Client: The target is the ThiamineS protein from Desulfovibrionales, or possibly one domain of it: MDIEIKCFATLSRFTPEGGRMQLDGGTTVAGVMQALGIAADDVKIVFINGIHATPETVLQSGDRLGLFPAVGGG

My starting binder is an antibody Fv, numbered sequentially along each chain: VH: QITLKESGPTLVKPTQTLTLTCTFSGFSASSTDFQISWIRQPPGKALEWLALINFRDQKLNNPSLKSRLTVTKDTSKNQVVLTMTNMDPVDTATYYCARARWNRIFHYWGQGTLVTVSS VL: DIQMTQSPSSLSTSVGDRVTITCRASQGIDFLLAWYQQKPGKAPKLLIYEADILQSGVASRFSGSGSGTDFTFTISSLQPEDVATYFCQQFATNPPTFGQGTKLEIK

This is the structural model for those sequences.
Amino acid sequence: MDIEIKCFATLSRFTPEGGRMQLDGGTTVAGVMQALGIAADDVKIVFINGIHATPETVLQSGDRLGLFPAVGGG
Amino acid sequence: QITLKESGPTLVKPTQTLTLTCTFSGFSASSTDFQISWIRQPPGKALEWLALINFRDQKLNNPSLKSRLTVTKDTSKNQVVLTMTNMDPVDTATYYCARARWNRIFHYWGQGTLVTVSS
Amino acid sequence: DIQMTQSPSSLSTSVGDRVTITCRASQGIDFLLAWYQQKPGKAPKLLIYEADILQSGVASRFSGSGSGTDFTFTISSLQPEDVATYFCQQFATNPPTFGQGTKLEIK
């Protein structure tokens, strides 16, 4: 399946070139984070199609995934 | 060019149901980036977010109003419809539809329509 | 709900002056804040998103800063066309919530 993804702020370096990913069916947000090398604790907020979601949420083809970090000193 | 326009009654009586239509152009309701919210502003007061609908027909309502709100879309007409039940004078406000893409930041707004609720 | 509190509620100043408006969230929202301008009888216009990113087509005299709970909106040199009410908005939680606004006037 194919998704759009944008990682924001301190996570922006993890956004794939072209802002798209090919994934196996049944891939979760946590699976995407792992594939991109993003630590679970670095993501504060997940949006899928403008709706708050969780790392356990299963993605569907055509989804737009937004990942937002906690902004901190460290 | 992206445009949104609200239409519907400008005066309703207490207890009546309000139905407002947002007609949009320049983007498609079947586009994966489709997301429309309804937002209201009582005269002289802060904006209040009401509800959204996205391309998958997923819906989210403001928890304080969720039992009163229904949002639907008609892809063929390029319309989103808000229904709000049991209107009260405190619901007097300008009602806007607005477009967001990744989150709840509203890049495009309709001109708004004032709805007055009075006897 | 997260409450957004703006200060001051109104401000009167001169053309060319630096304007500073603050917004405080009742709990941490990281950088998940936007600023809007609203002129009388008009819809809000997005100026700044993600606390400090200027929306395309917005004049460079507008800027934002802050994270966590305390945010600042600045107009570096006030222009006559900047007479408006300015709102902050958080998008960290549902529902998204707006500040009560700061009315800016030219004396």

Where does it sit?

Consultant: Across target strands bearing Phe8, Ile45, Phe47, Arg64 and Phe68, and the neighbouring loops. All structures and effects here are model predictions, untested by experiment.

Client: If we change light Thr93 to Ser, do we lose affinity?

Consultant: No, predicted affinity is kept. Either residue only grazes target His52, so the methyl group seems dispensable. The starting design remains the current lead.

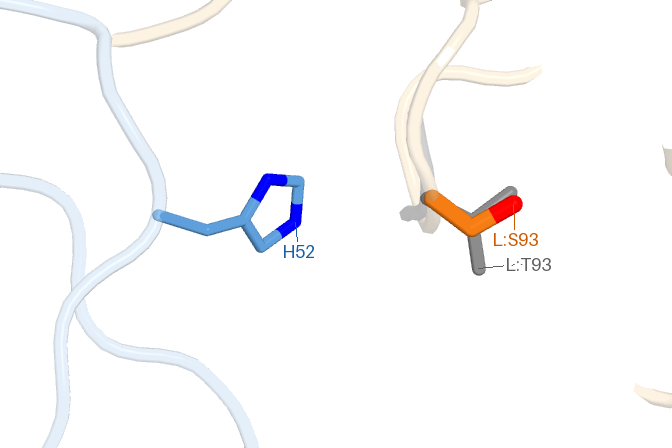
Light Thr93 to Ser beside target His52, with the old side chain gray, the new one orange and target residues blue. Each close-up shows one of several predicted models, with close polar atoms joined by dashes; only those that persist from model to model count as bonds in the text.

Client: Does heavy Asn103 to Val leave affinity intact?

Consultant: Predicted affinity actually increases. In CDR-H3, Asn rests against target Phe47, while Val reaches both Phe47 and Phe68. A nonpolar side chain probably suits these rings better than an amide. This mutant becomes the current lead.

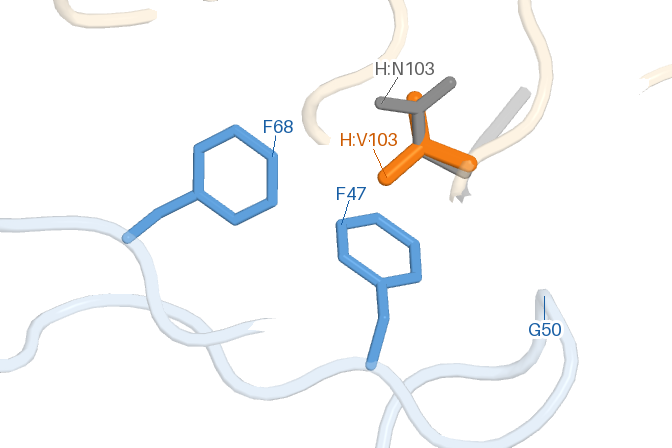
Heavy Asn103 to Val, with target Phe47, Gly50 and Phe68.

Client: Is light Phe91 to Leu a gain, a loss or neutral?

Consultant: A predicted loss. This CDR-L3 ring lies against target Phe68, whereas Leu only brushes target Phe47 and His52. The salt bridge from light Asp30 to target Lys44 also disappears. An aromatic ring may fill this space better, and Phe stays.

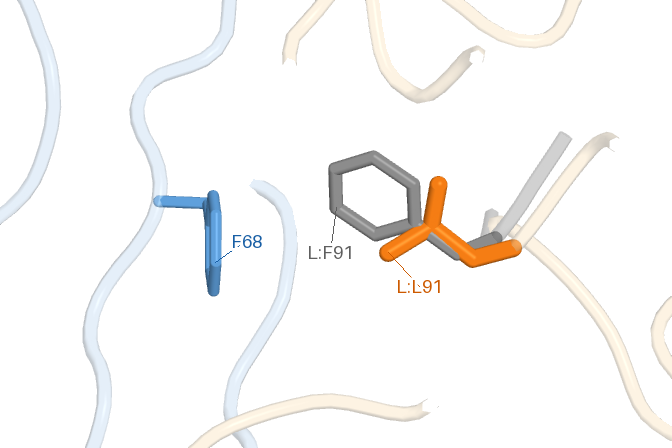
Light Phe91 to Leu, with target Phe68.

Client: Is heavy Arg104 to Gln with light Ala92 to Ser worth synthesizing for tighter binding?

Consultant: Likely yes, as modelled binding improves. In CDR-H3, Gln keeps Arg's hydrogen bond to the target Gly50 backbone but drops the one to His52. Light residue 92 bonds to target His52 through its backbone either way. These contacts don't explain the gain, and neither substitution can be credited alone. Both join the current lead.

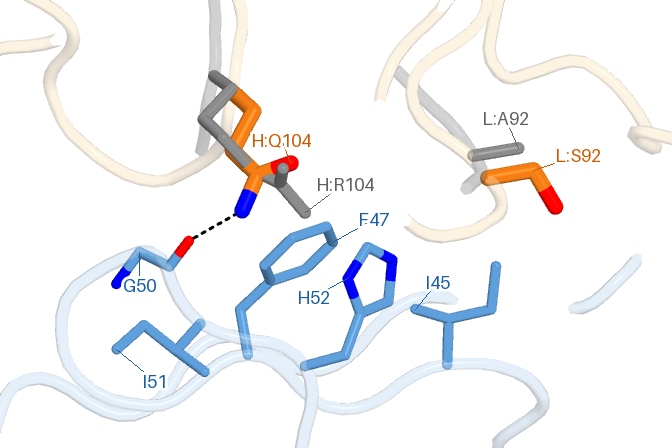
Heavy Arg104 to Gln and light Ala92 to Ser, with target Phe47, Gly50 and His52.

Client: Can heavy Trp102 to Asn be regarded as beneficial?

Consultant: No, it is predicted to be severely detrimental. This CDR-H3 Trp spans target Glu4, Ile5, Lys6, Phe8, Arg64 and Leu65. Asn retains Phe8 and hydrogen bonds to Arg64, which apparently cannot replace the broad indole surface. Trp stays.

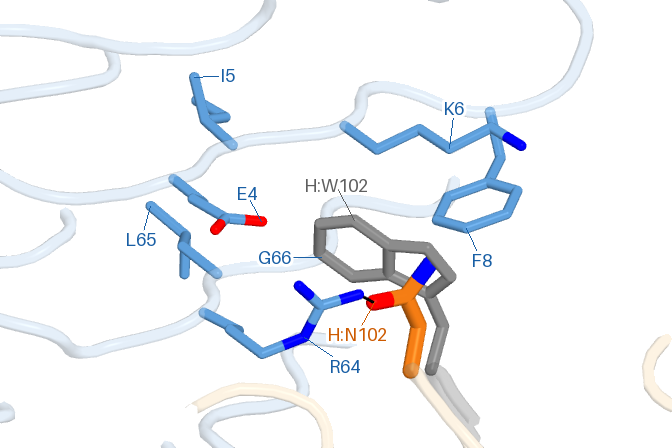
Heavy Trp102 to Asn, with target Glu4, Lys6, Phe8 and Arg64.

Client: If we change light Asp52 to Gly, does affinity fall?

Consultant: No, it is expected to hold. This CDR-L2 Asp hardly reaches target Gly74, and Gly makes no lasting contact, so little seems at stake. The current lead is unchanged.

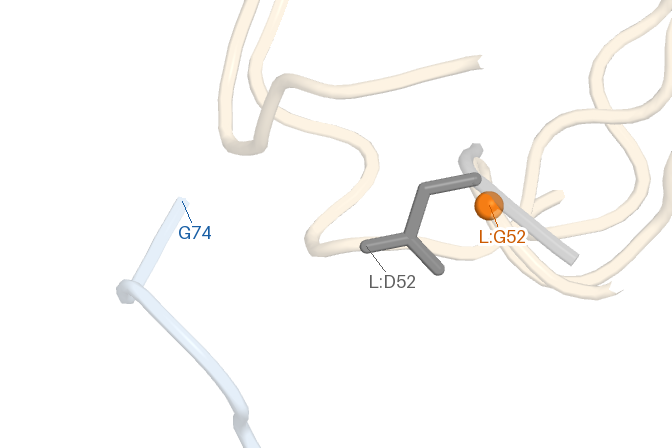
Light Asp52 to Gly, with target Gly74.

Client: Does affinity survive light Asn94 to Leu?

Consultant: Yes, computed affinity is intact. A CDR-L3 hydrogen bond to target His52 gives way to a faint touch, while heavy Leu60 gains contact with target Ile51, perhaps compensating. We keep Asn.

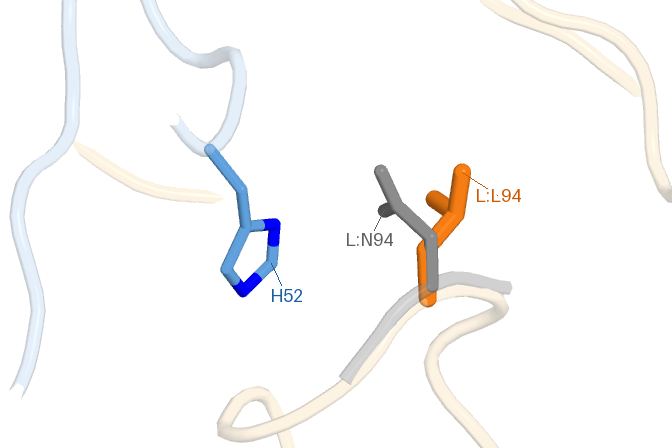
Light Asn94 to Leu, with target His52.

Client: How would you label light Asp30 to Leu?

Consultant: A large predicted gain. In CDR-L1, Asp forms a salt bridge with target Lys44 and touches Ala70. Leu gives up the bridge, keeps Ala70 and adds target Ile45. Covering nonpolar surface probably pays more than a charge pair that competes with water. Leu enters the current lead.

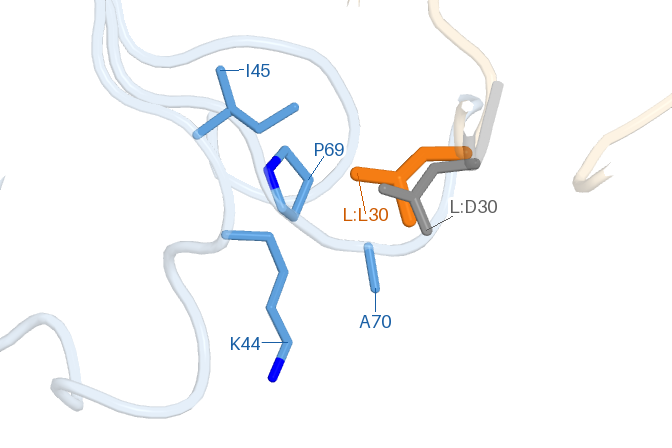
Light Asp30 to Leu, with target Lys44, Ile45 and Ala70.

Client: Is heavy Arg101 to Ser worth making for tighter binding?

Consultant: Probably not; predicted binding looks unchanged. This CDR-H3 Arg only skims target Arg64. Ser removes the like charge and hydrogen bonds to that residue, yet brings no clear benefit, so it is not adopted.

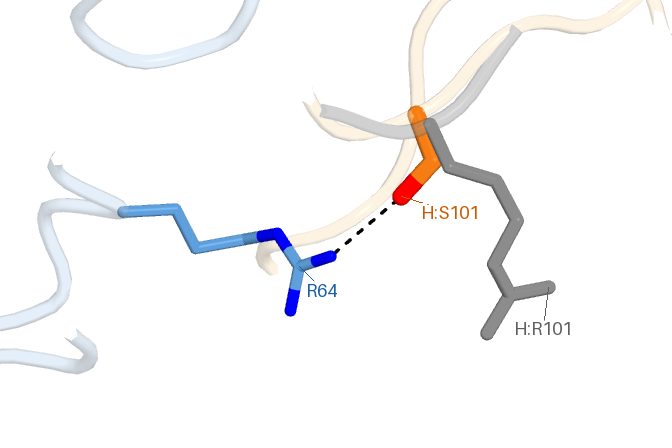
Heavy Arg101 to Ser, with target Arg64.

Client: Does heavy Arg56 to His with light Phe31 to Glu help engage the target?

Consultant: No, the pair is predicted to do great harm. In CDR-H2, Arg hydrogen bonds to target Gln60 and the Ser61 backbone and forms a salt bridge with Asp63. His instead hydrogen bonds to Asp63 and the Gly62 backbone. In CDR-L1, Phe covers target Ala9 and Phe68 through Gly72, while Glu keeps only Gly72, and light Leu30 loses target Ala70. Both the lost bridge and a charge beside nonpolar surface could matter, but their shares are unknown. Neither is kept.

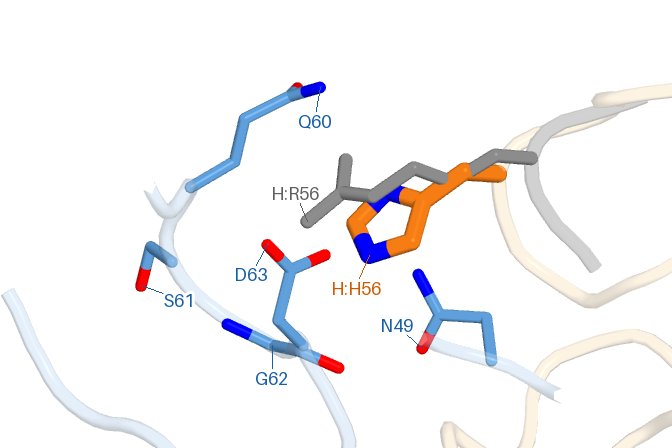
Heavy Arg56 to His, with target Gln60, Ser61, Gly62 and Asp63.

Client: If we change heavy Thr32 to Ser and light Leu30 to Asp, do we lose affinity?

Consultant: Yes, predicted affinity falls sharply. In CDR-H1, Ser trades target Gly62 for Arg64 and a hydrogen bond to Glu4. Asp loses target Ile45, and light Phe91 leaves target Phe68. Since Asp undoes an earlier large gain, it is the likelier cause. The current lead stands.

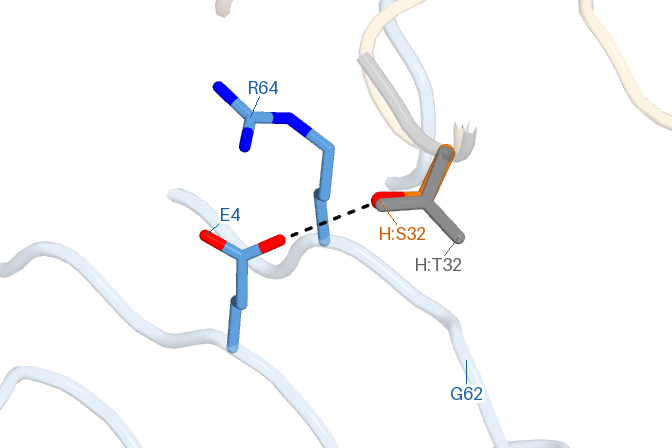
Heavy Thr32 to Ser, with target Glu4, Gly62 and Arg64.

Client: Does heavy Asn54 to His preserve affinity?

Consultant: No, modelled affinity drops. This CDR-H2 Asn hydrogen bonds to the target Asn49 backbone. His merely leans on that residue, and heavy Phe55 shifts from it to target Gly62. New backbone bonds to target Arg64 elsewhere apparently don't compensate, so Asn stays.

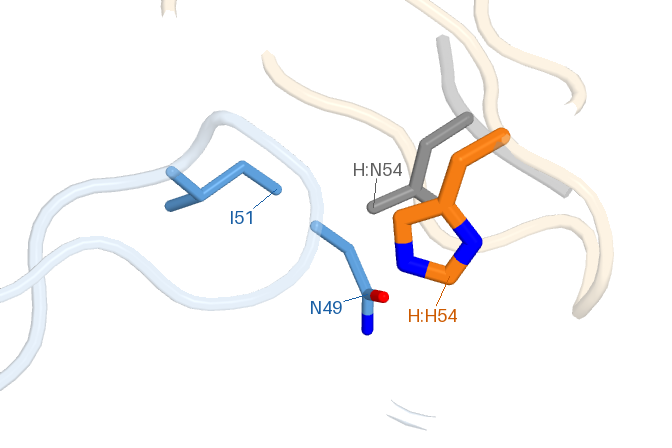
Heavy Asn54 to His, with target Asn49 and Ile51.

Client: Gain, loss or neutral for heavy Asp33 to Ser with light Glu50 to Asp?

Consultant: A predicted loss. Heavy residue 33, in CDR-H1, meets target Arg64 either way. In CDR-L2, Glu lightly touches target Phe8, Ala9 and Phe68, and the shorter Asp misses Ala9. Such small differences don't identify a cause. Neither is carried forward.

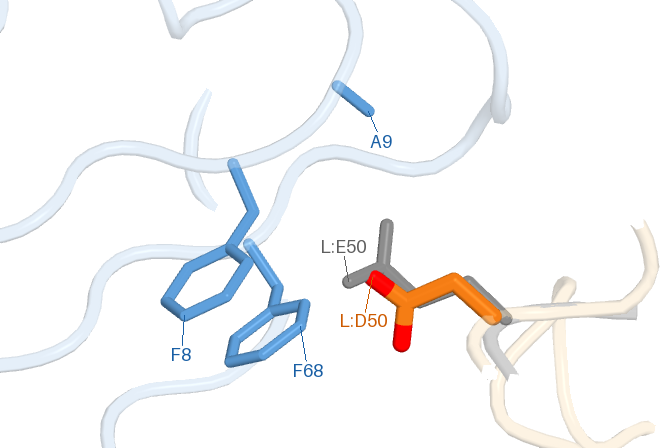
Light Glu50 to Asp, with target Phe8, Ala9 and Phe68.

Client: For tighter binding, should I synthesize heavy Val103 to Thr with light Phe91 to Tyr?

Consultant: Probably not; computed binding is about the same. Thr, branched like Val, retains target Phe47 and Phe68. Tyr loses the Phe68 contact, but its backbone bonds to target His52. Similar shapes may explain the tolerance, though the effects could also cancel. We keep Val and Phe.

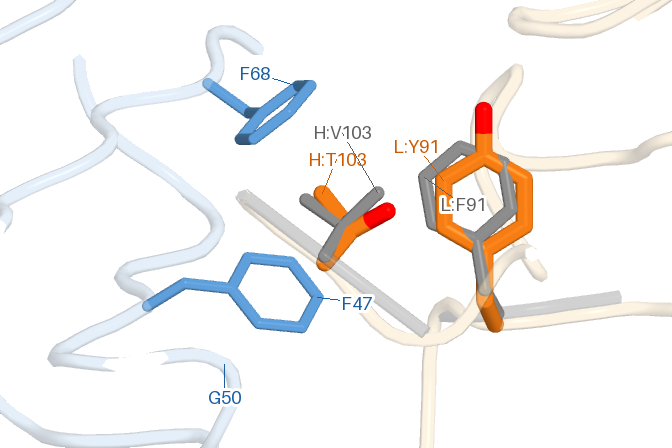
Heavy Val103 to Thr and light Phe91 to Tyr, with target Phe47, Gly50 and Phe68.

Client: Can light Leu30 to Ala be considered beneficial?

Consultant: No, it is predicted to be detrimental. Ala loses target Ile45 and scarcely reaches Ala70, and contacts gained elsewhere don't make up for it. The position seems to need reach as well as nonpolar character, so Leu stays.

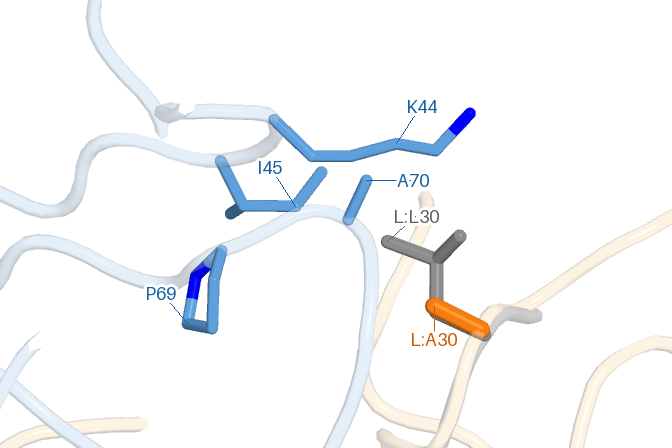
Light Leu30 to Ala, with target Lys44, Ile45 and Ala70.

Client: Would heavy Trp102 to Phe cost us affinity?

Consultant: Yes, predicted affinity falls steeply. Phe holds target Lys6, Phe8, Arg64 and Leu65 but misses Glu4 and Ile5, and light Asn94 loses its bond to target His52. A smaller aromatic ring appears insufficient. We keep Trp.

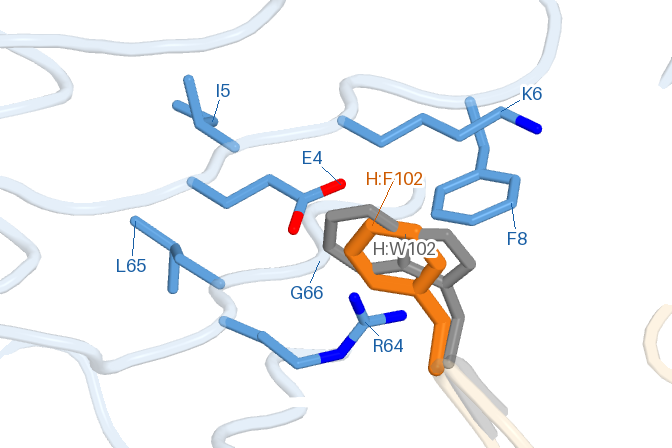
Heavy Trp102 to Phe, with target Glu4, Ile5, Phe8 and Arg64.

Client: Does light Glu50 to Val leave affinity intact?

Consultant: No, it is expected to drop. Of Glu's faint contacts with target Phe8, Ala9 and Phe68, Val retains only the last, while light Phe91 gains target Phe47 and His52. The contacts offer no clear explanation. Glu stays.

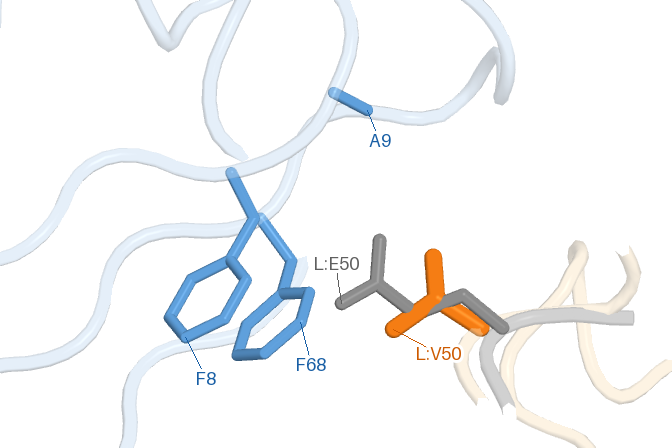
Light Glu50 to Val, with target Phe8, Ala9 and Phe68.

Client: How would you label heavy Thr32 to Ser alone?

Consultant: Neutral, by prediction. Its contact moves from target Gly62 to Arg64, and heavy Arg56 stops packing against target Gln60. This supports light Leu30 to Asp as the cause of that earlier pair's large loss. Thr stays.

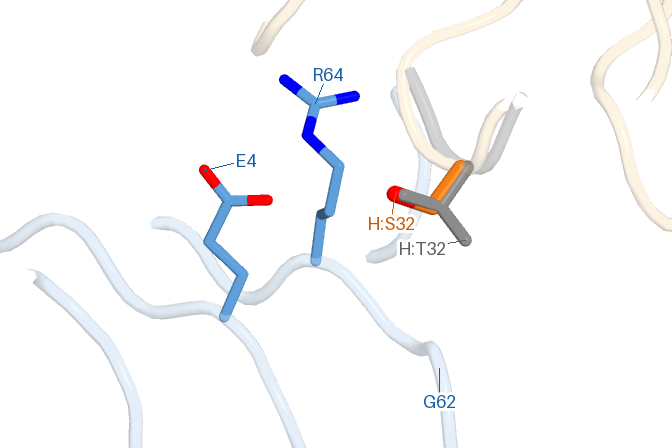
Heavy Thr32 to Ser, with target Glu4, Gly62 and Arg64.

Client: Which design comes out best overall?

Consultant: The current lead, combining heavy Asn103 to Val, heavy Arg104 to Gln, light Asp30 to Leu and light Ala92 to Ser. It is predicted to bind far better than the start, with a confidently modelled interface: VH: QITLKESGPTLVKPTQTLTLTCTFSGFSASSTDFQISWIRQPPGKALEWLALINFRDQKLNNPSLKSRLTVTKDTSKNQVVLTMTNMDPVDTATYYCARARWVQIFHYWGQGTLVTVSS VL: DIQMTQSPSSLSTSVGDRVTITCRASQGILFLLAWYQQKPGKAPKLLIYEADILQSGVASRFSGSGSGTDFTFTISSLQPEDVATYFCQQFSTNPPTFGQGTKLEIK

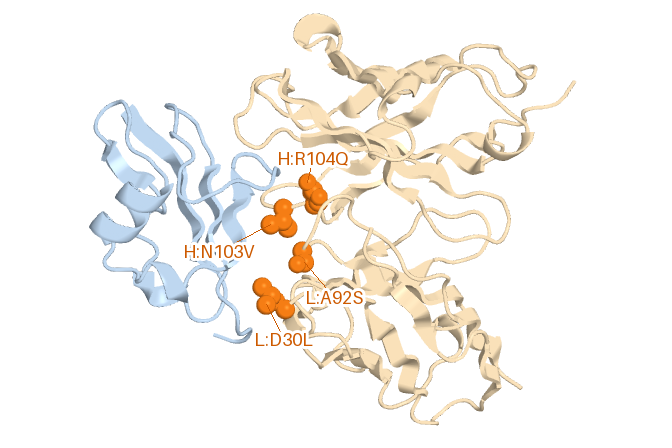
The final complex, with the target pale blue, the binder pale orange and side chains that differ from the start as orange spheres.

Client: What does this target want from a binder?

Consultant: The predictions chiefly favor well-fitted nonpolar contact: Trp at heavy 102 across the strands around target Phe8, a compact branched residue at heavy 103 against target Phe47 and Phe68, and Leu at light 30 reaching target Ile45. They also favor an aromatic ring at light 91, Asn at heavy 54 for its hydrogen bond and, for unclear reasons, Glu at light 50. Light Phe31 and heavy Arg56 look worth keeping, as do heavy Gln104 and light Ser92, though each pair is only judged together.

They argue against shrinking heavy 102, putting Ala or Asp at light 30, or assuming that an extra hydrogen bond or salt bridge will repay lost packing.